# Designing a minibinder against a Methylobacterium response regulator

The target is a response regulator from Methylobacterium, or possibly one domain of it.

Target sequence: MVGTSLADTEPTVLVVEDETLVALDIEIAIEDAGMRVAGHAIRGSEAIALADAHRPDLALVDLQLLDGATGIAVAKHIITHGGMVVFMTANRSALPADLAGACGVIGKPFTGAGLVAALRFLKLVLAHQPIATAPPQCLELGSSCEPLSTSDVASTGEGPQNDLASSKRLIN

Starting minibinder: SEERRALFRFEMRLYMIFLKRMIKEKGDKEAKKLFEKLVEAVEKFNKTDDDDDETFEKLFDMVEEIFDALV

Folding the sequences together gives this model.
Amino acid sequence: MVGTSLADTEPTVLVVEDETLVALDIEIAIEDAGMRVAGHAIRGSEAIALADAHRPDLALVDLQLLDGATGIAVAKHIITHGGMVVFMTANRSALPADLAGACGVIGKPFTGAGLVAALRFLKLVLAHQPIATAPPQCLELGSSCEPLSTSDVASTGEGPQNDLASSKRLIN
Amino acid sequence: SEERRALFRFEMRLYMIFLKRMIKEKGDKEAKKLFEKLVEAVEKFNKTDDDDDETFEKLFDMVEEIFDALV
Repeated sequence: MVGTSLADTEPTVLVVEDETLVALDIEIAIEDAGMRVAGHAIRGSEAIALADAHRPDLALVDLQLLDGATGIAVAKHIITHGGMVVFMTANRSALPADLAGACGVIGKPFTGAGLVAALRFLKLVLAHQPIATAPPQCLELGSSCEPLSTSDVASTGEGPQNDLASSKRLIN
Repeated sequence: SEERRALFRFEMRLYMIFLKRMIKEKGDKEAKKLFEKLVEAVEKFNKTDDDDDETFEKLFDMVEEIFDALV
């Protein structure tokens, strides 16, 4: 029975990172954020193969890998096939302003707590949940992945504001 | 072969995640130092085509040494 019995929708994450200690820290943070590691790649070619095989909800992708500066190509492949990409890099200037279509970028170095906070934020984005807070400092969002906020819910200048008496719904 | 190396990386990754969590939880300085040497050895392995049994055995012996230090 393929995936149909799971109601909790724990997001799956592909880790694309060639530095072993960094990858381990990322994987630990993924588990701590209530997500599951779908796989780990140290080369861009490997990352593409794992993404095709596992169809992760999210890929965390470094720009430099063991087979060269292949991270942007990995990201474009995953995005084209419907996946979400967030880059992880110490070199933000290597990315174009549109993040090559990625949802965001997490700067290196990061703290464990900062990375868990970023992943919890991204979990809400993946679930299309309204988000009342800004992303954590280490996470920069791209325009293609900005979440709906409670302030973006239907106009305030129209109709009875007592629709707040129906109360629980702050979005669409 | 690429298949042998992929299997090795999978097994090594599982052990290293487990060890890293134990080291952090216990705050064991000796085990942390050994773990850092294991990380360095695994990174060297990743940059080569080595897949002989001696190389694999050496790396798993390092895992065992760290585990013994924690227990």

All structures here are predicted, and every statement about binding rests on a computed assessment of their interfaces, not on measurement.

## Binder position 21 and the second helix

Step 1 applies I17R/R21W/E43Q/N46L to the starting design, and predicted binding is reduced. In the parent, meaning the best design so far, I17 lies against the target's L24 and E27, while R21 rests on the target's I28 and forms salt bridges with its E31 and D32. On the binder's second helix, E43 hydrogen-bonds to the backbone of target T20, and N46 meets target I42 and R43. The variant cannot be placed reliably, and no single change can be blamed.

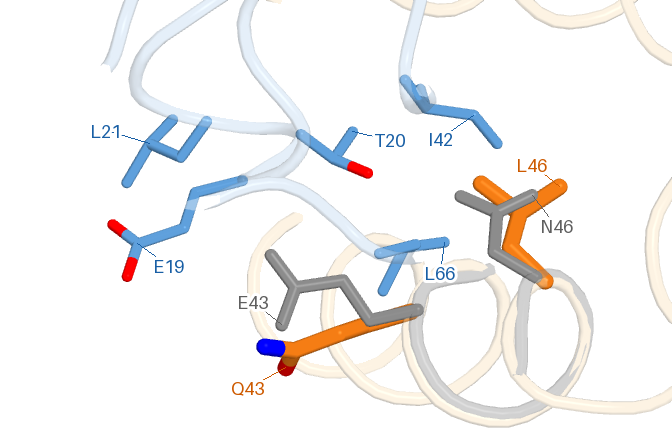
Binder changes N46L and E43Q, laid onto the parent's pose near target T20, L21 and I42, with old side chains gray, new ones orange and target residues blue. Here and below, any dashes link polar atoms that lie close in one sampled model; only those that persist from model to model count as bonds in the text.

Step 2 makes R21F alone, which reduces predicted binding. No dependable binding mode emerges. A phenyl ring could in principle cover target I28, but it plausibly suits the neighbouring carboxylates of E31 and D32 less well than arginine does.

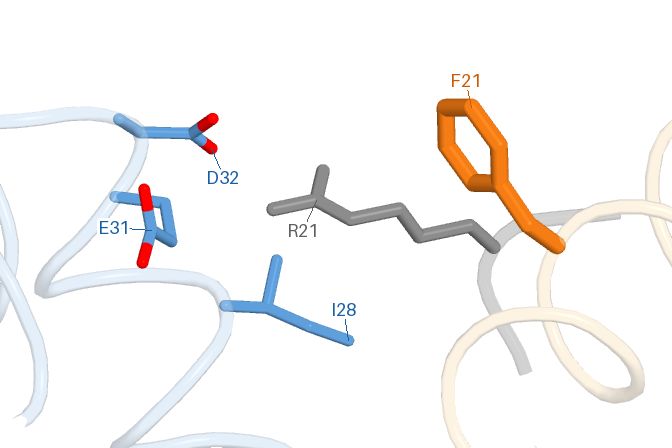
Binder change R21F beside target I28, E31 and D32.

With R21E/V42I in step 3, predicted binding is essentially unchanged, and the parent stays. The new glutamate loses the salt bridges and only grazes target I28, from which binder K20 also withdraws. Isoleucine at binder position 42, like valine, merely brushes target T20. The contacts do not explain why this charge reversal is tolerated.

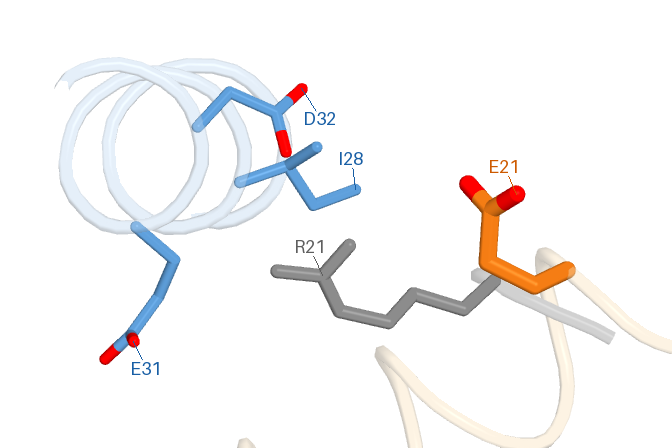
Binder change R21E beside target I28, E31 and D32.

## The binder face over target L24 and D25

In step 4, K20E greatly reduces predicted binding. The parent's lysine lays its hydrocarbon stem across target L24 and I28 and pairs its amine with target D25. The variant has no trustworthy pose, probably because glutamate both shortens the stem and brings negative charge toward D25.

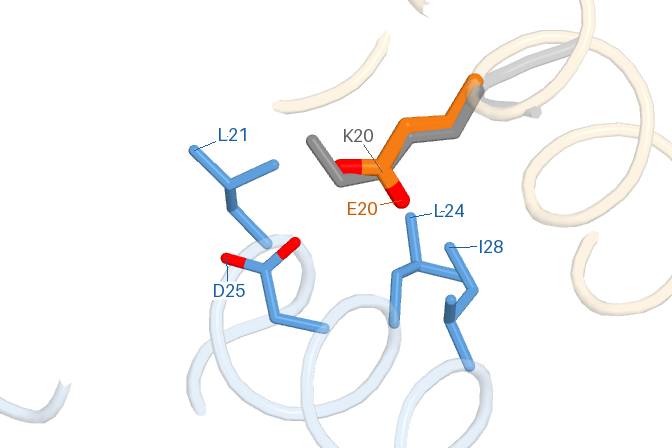
Binder change K20E, laid onto the parent's pose near target L24, D25 and I28.

Step 5 combines R13Q/K20V/R21W/F35W, and predicted binding falls sharply. The changes remove the binder's R13, K20 and R21, which pair with the target's E27, D25 and E31/D32 respectively, and enlarge F35, which sits against target L24. Lost charge pairing and crowding are both possible causes, but the uncertain structure cannot distinguish them.

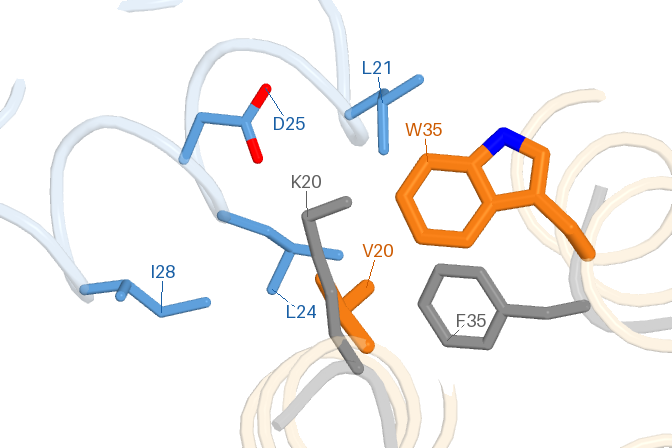
Binder changes K20V and F35W, laid onto the parent's pose near target L21, L24, D25 and I28.

Step 6 tries R21K/V42S, with a large reduction in predicted binding and no reliable placement. Lysine keeps the charge facing target E31 and D32 but lacks arginine's broad hydrogen-bonding head, and serine puts a small polar group near target T20. Keeping a positive charge at binder position 21 is not sufficient in this combination.

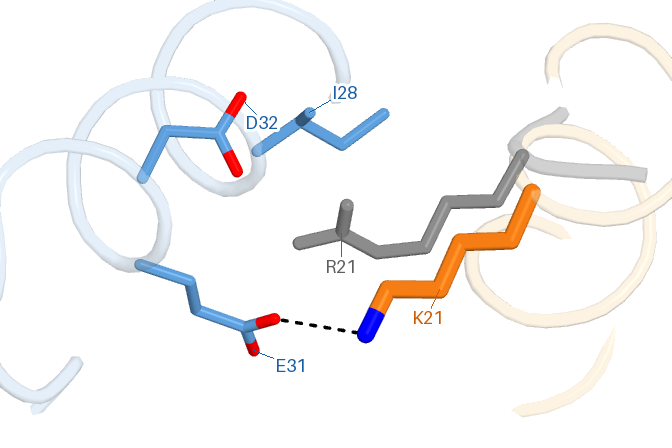
Binder change R21K beside target I28, E31 and D32.

M16T/R21Q, in step 7, leaves predicted binding greatly reduced. The parent's M16 reaches target L24, which a short, branched threonine may fail to do, and glutamine cannot form the salt bridges of R21. The complex is too uncertain to show which matters more.

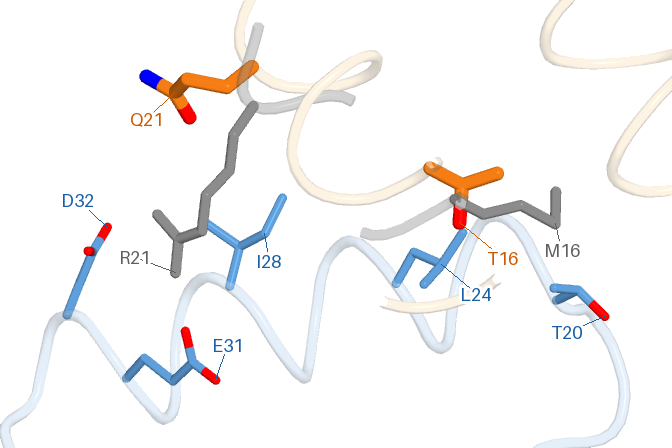
Binder changes R21Q and M16T near target T20, L24, I28, E31 and D32.

## Contacts along the target's E27, H40 and I42

Step 8 introduces R13T, and predicted binding holds about level. The parent's arginine forms a salt bridge with target E27 and leans on target H40. Threonine simply touches E27, while binder F10 gains contact with target G39. The salt bridge appears dispensable, though the change is not kept.

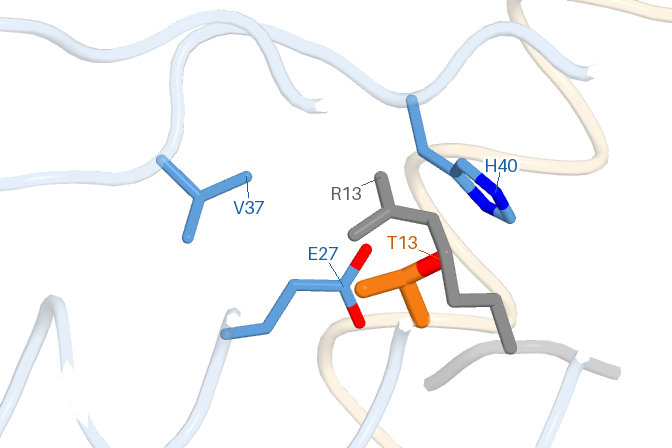
Binder change R13T near target E27, V37 and H40.

For R9K/M16W/I17H/R21Y in step 9, predicted binding is greatly reduced. The parent's R9 lies on target I42 and pairs with target E46, and lysine retains its charge. The other changes put rings where flexible or aliphatic side chains meet target L24, E27 and I28. They may fit this helical surface poorly, although no credible pose is available to confirm it.

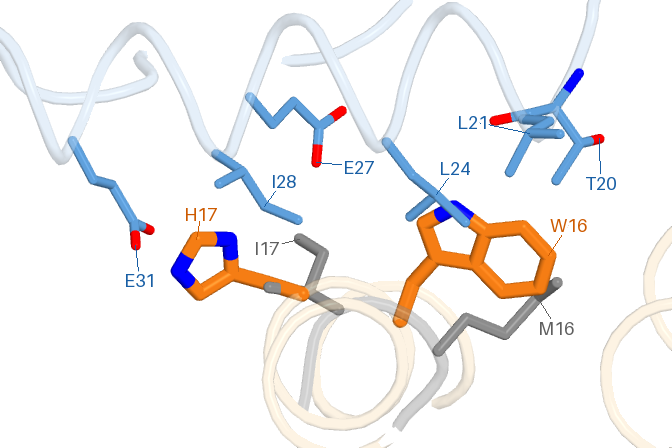
Binder changes M16W and I17H, laid onto the parent's pose near target T20, L24, E27 and I28.

Step 10 makes I17R/R21T/V42M/E43Q and lowers predicted binding substantially. Again the binder finds no well-defined position. The changes disturb both the contacts along target L24 to D32 and the region around target T20. I17R and E43Q also appear in step 1, but neither is tested alone.

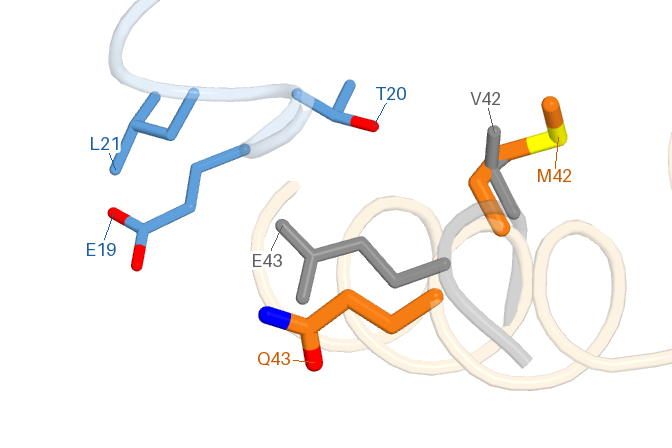
Binder changes E43Q and V42M, laid onto the parent's pose near target E19, T20 and L21.

R9L, in step 11, leaves predicted binding much as it was and is not adopted. Leucine makes no lasting contact, giving up both target I42 and the salt bridge to target E46. The arginine also lies near the target's positively charged R43, so relief of that repulsion may offset the losses.

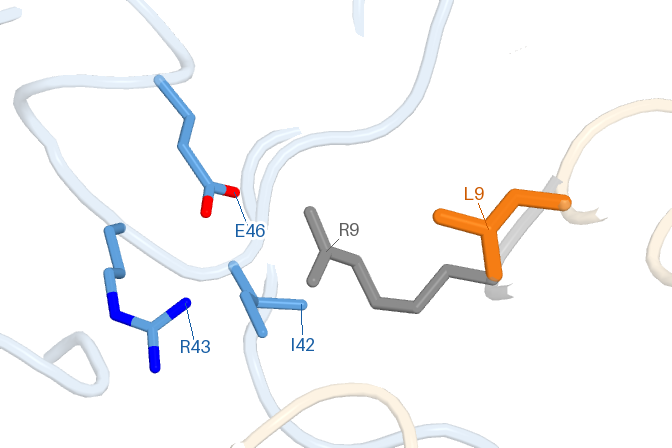
Binder change R9L near target I42, R43 and E46.

Step 12 makes R13Q, and predicted binding is improved. Glutamine replaces the salt bridge to target E27 with a hydrogen bond and leaves target H40, while binder F10 reaches target G39. Threonine allows that same F10 contact without a gain, so the advantage may lie in a side chain smaller than arginine that still bonds to E27. This variant becomes the parent.

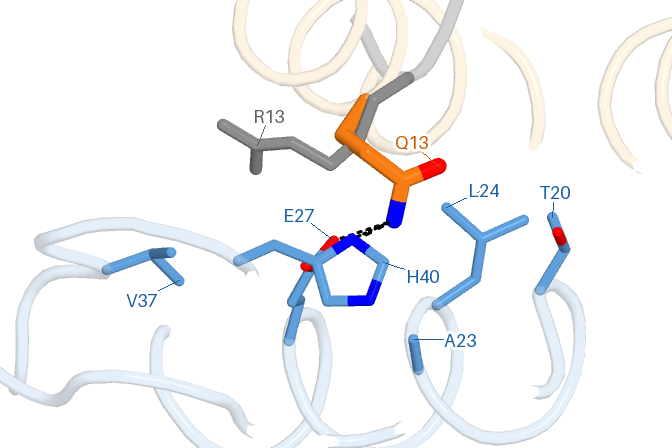
Binder change R13Q near target A23, L24, E27 and H40.

## Around the target's I28, E31 and D32

In step 13, R21Q reduces predicted binding. The parent's R21 hydrogen-bonds to the backbone of target I28 and pairs with target E31 and D32. Glutamine keeps only a marginal touch on I28, and binder K20 loses its contact there. A neutral amide seems a poor substitute for this network.

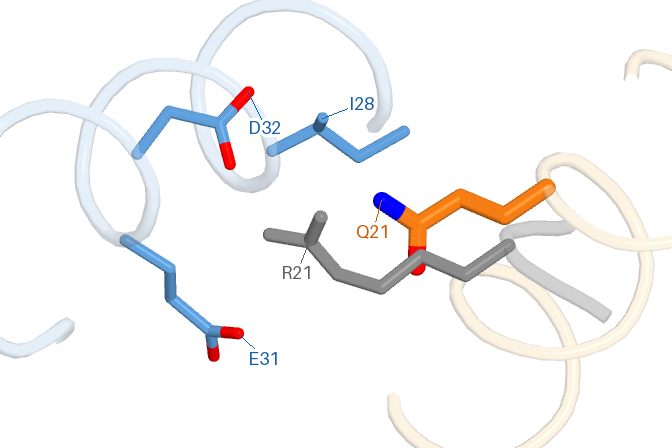
Binder change R21Q beside target I28, E31 and D32.

Predicted binding also drops with R21A in step 14. Alanine makes no persistent contact, and binder F35 leaves target L24, although binder Q13 now touches target H40. The single substitutions at binder position 21 all favor arginine, but the tolerated R21E/V42I cautions against an explanation based on charge alone.

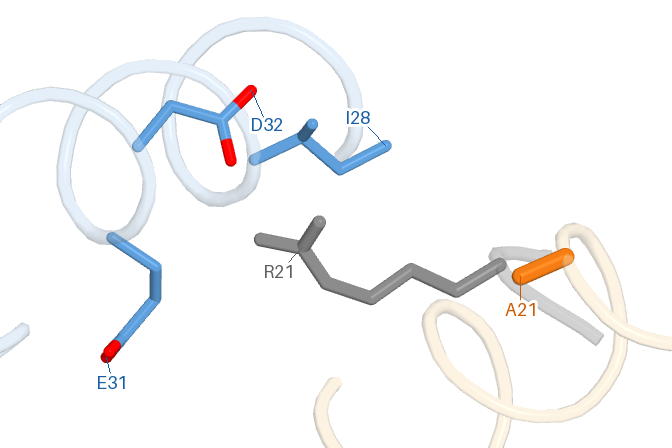
Binder change R21A beside target I28, E31 and D32.

Step 15 pairs I17E/N46L, and predicted binding is reduced. Where the parent's isoleucine rests on target E27, glutamate contacts target L24 and I28 but carries its charge close to E27 and E31, a likely source of repulsion. The new leucine keeps target I42, while the backbone hydrogen bond to target R43 passes to binder K47. Binder R9 shifts from target I42 to the H40 backbone, Q13 loses its bond to target E27, and F10 leaves target G39. The cost cannot be assigned to either change alone.

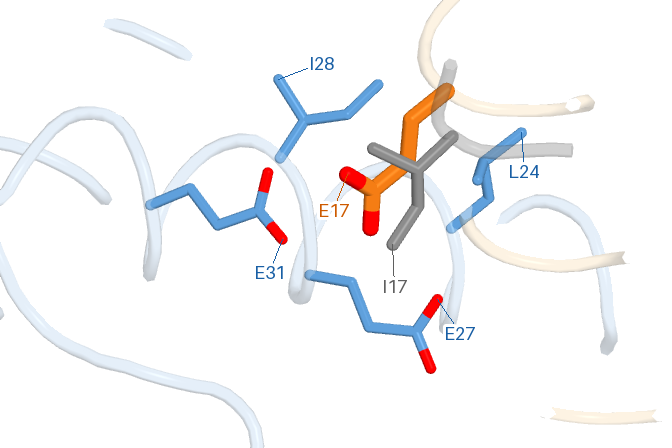
Binder change I17E near target L24, E27, I28 and E31.

## The target helix from T20 to I28

With Q13M/E43D in step 16, predicted binding is greatly improved. Methionine trades the hydrogen bond to target E27 for packing across target A23, L24, E27 and H40. Aspartate preserves the glutamate's hydrogen bonds to the backbone and side chain of target T20, and binder M16 and V42 now settle against T20 too. Broader nonpolar coverage and a shorter polar link plausibly tighten the fit, though their contributions are not separated. Both changes pass into the new parent.

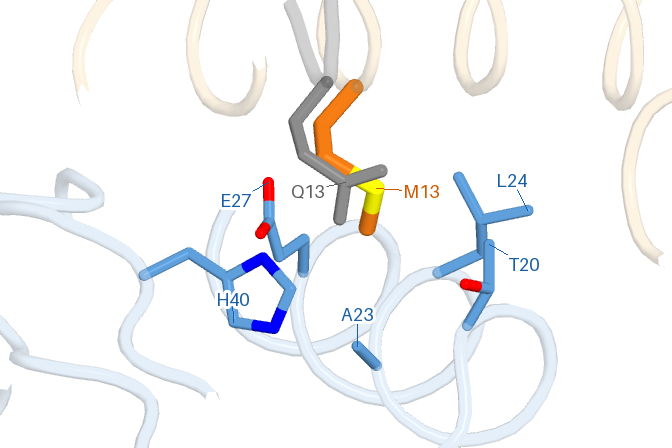
Binder change Q13M near target T20, A23, L24, E27 and H40.

Step 17, K20T/R21K, reduces predicted binding. Threonine still touches target I28 but cannot form the salt bridge to target D25. The new lysine pairs with target E31 while losing D32 and I28, and binder M13 slips off target A23. The loss may reflect thinner packing together with weaker pairing along the acidic edge.

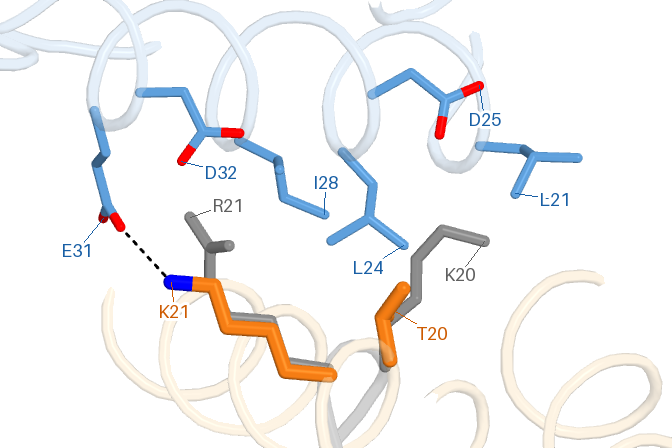
Binder changes K20T and R21K near target D25, I28, E31 and D32.

Step 18 makes I17L/K20L/K24R/K44A, and predicted binding improves. Leucines at binder positions 17 and 20 both add target L24 to the contacts of the residues they replace. The salt bridge to target D25, surrendered by K20, is taken up by the new R24, whose lysine predecessor made no stable contact. Binder position 44 stays off the interface. Binder R21 gains a hydrogen bond to the backbone of target I28, while V39 and N46 lose contacts with target T20. The likely benefit is a division of labour, with leucine covering the nonpolar patch and arginine, one helical turn away, meeting the charge. All the changes are kept, and none can be credited individually.

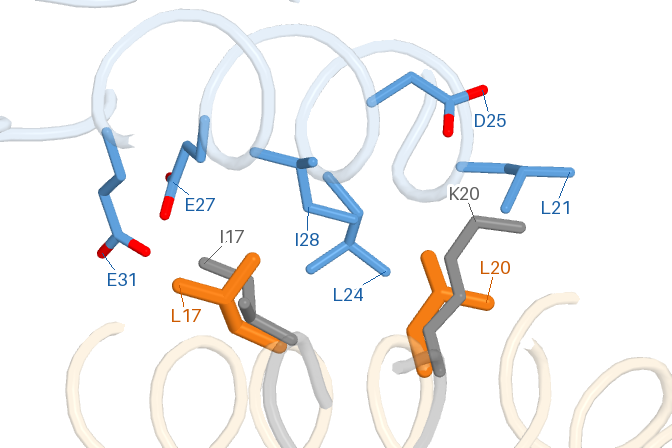
Binder changes I17L and K20L near target L24, D25, E27 and I28.

## What the target asks of a binder

The step 18 design is the best overall, with a confidently modelled interface and predicted binding greatly improved over the start. It carries R13M/I17L/K20L/K24R/E43D/K44A.

Final minibinder: SEERRALFRFEMMLYMLFLLRMIREKGDKEAKKLFEKLVEAVDAFNKTDDDDDETFEKLFDMVEEIFDALV

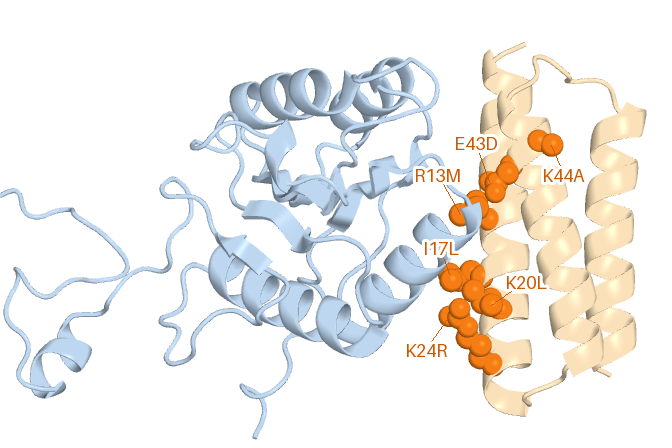
The whole final complex, with the target pale blue, the binder pale orange and side chains that differ from the start shown as orange spheres.

The predictions favor a nonpolar core over the target's A23, L24 and I28, supplied by methionine at binder positions 13 and 16, leucine at 17 and 20, and F35. Beside that core, they favor arginine at binder position 21 for target E31 and D32, and a positive partner for target D25, whether lysine at binder position 20 or arginine at 24.

On the binder's second helix, the preferred design uses D43 to hydrogen-bond with target T20, V42 to pack beside it, and N46 to meet target I42 and R43. The salt bridges from binder position 9 to target E46 and from position 13 to target E27 appear optional.

The predictions disfavor glutamate at binder position 20 and phenylalanine, glutamine or alanine at 21. On weaker evidence from combined changes, they also argue against charged residues at binder position 17, aromatic residues at 16 and 17, and leaving target D25 without a partner.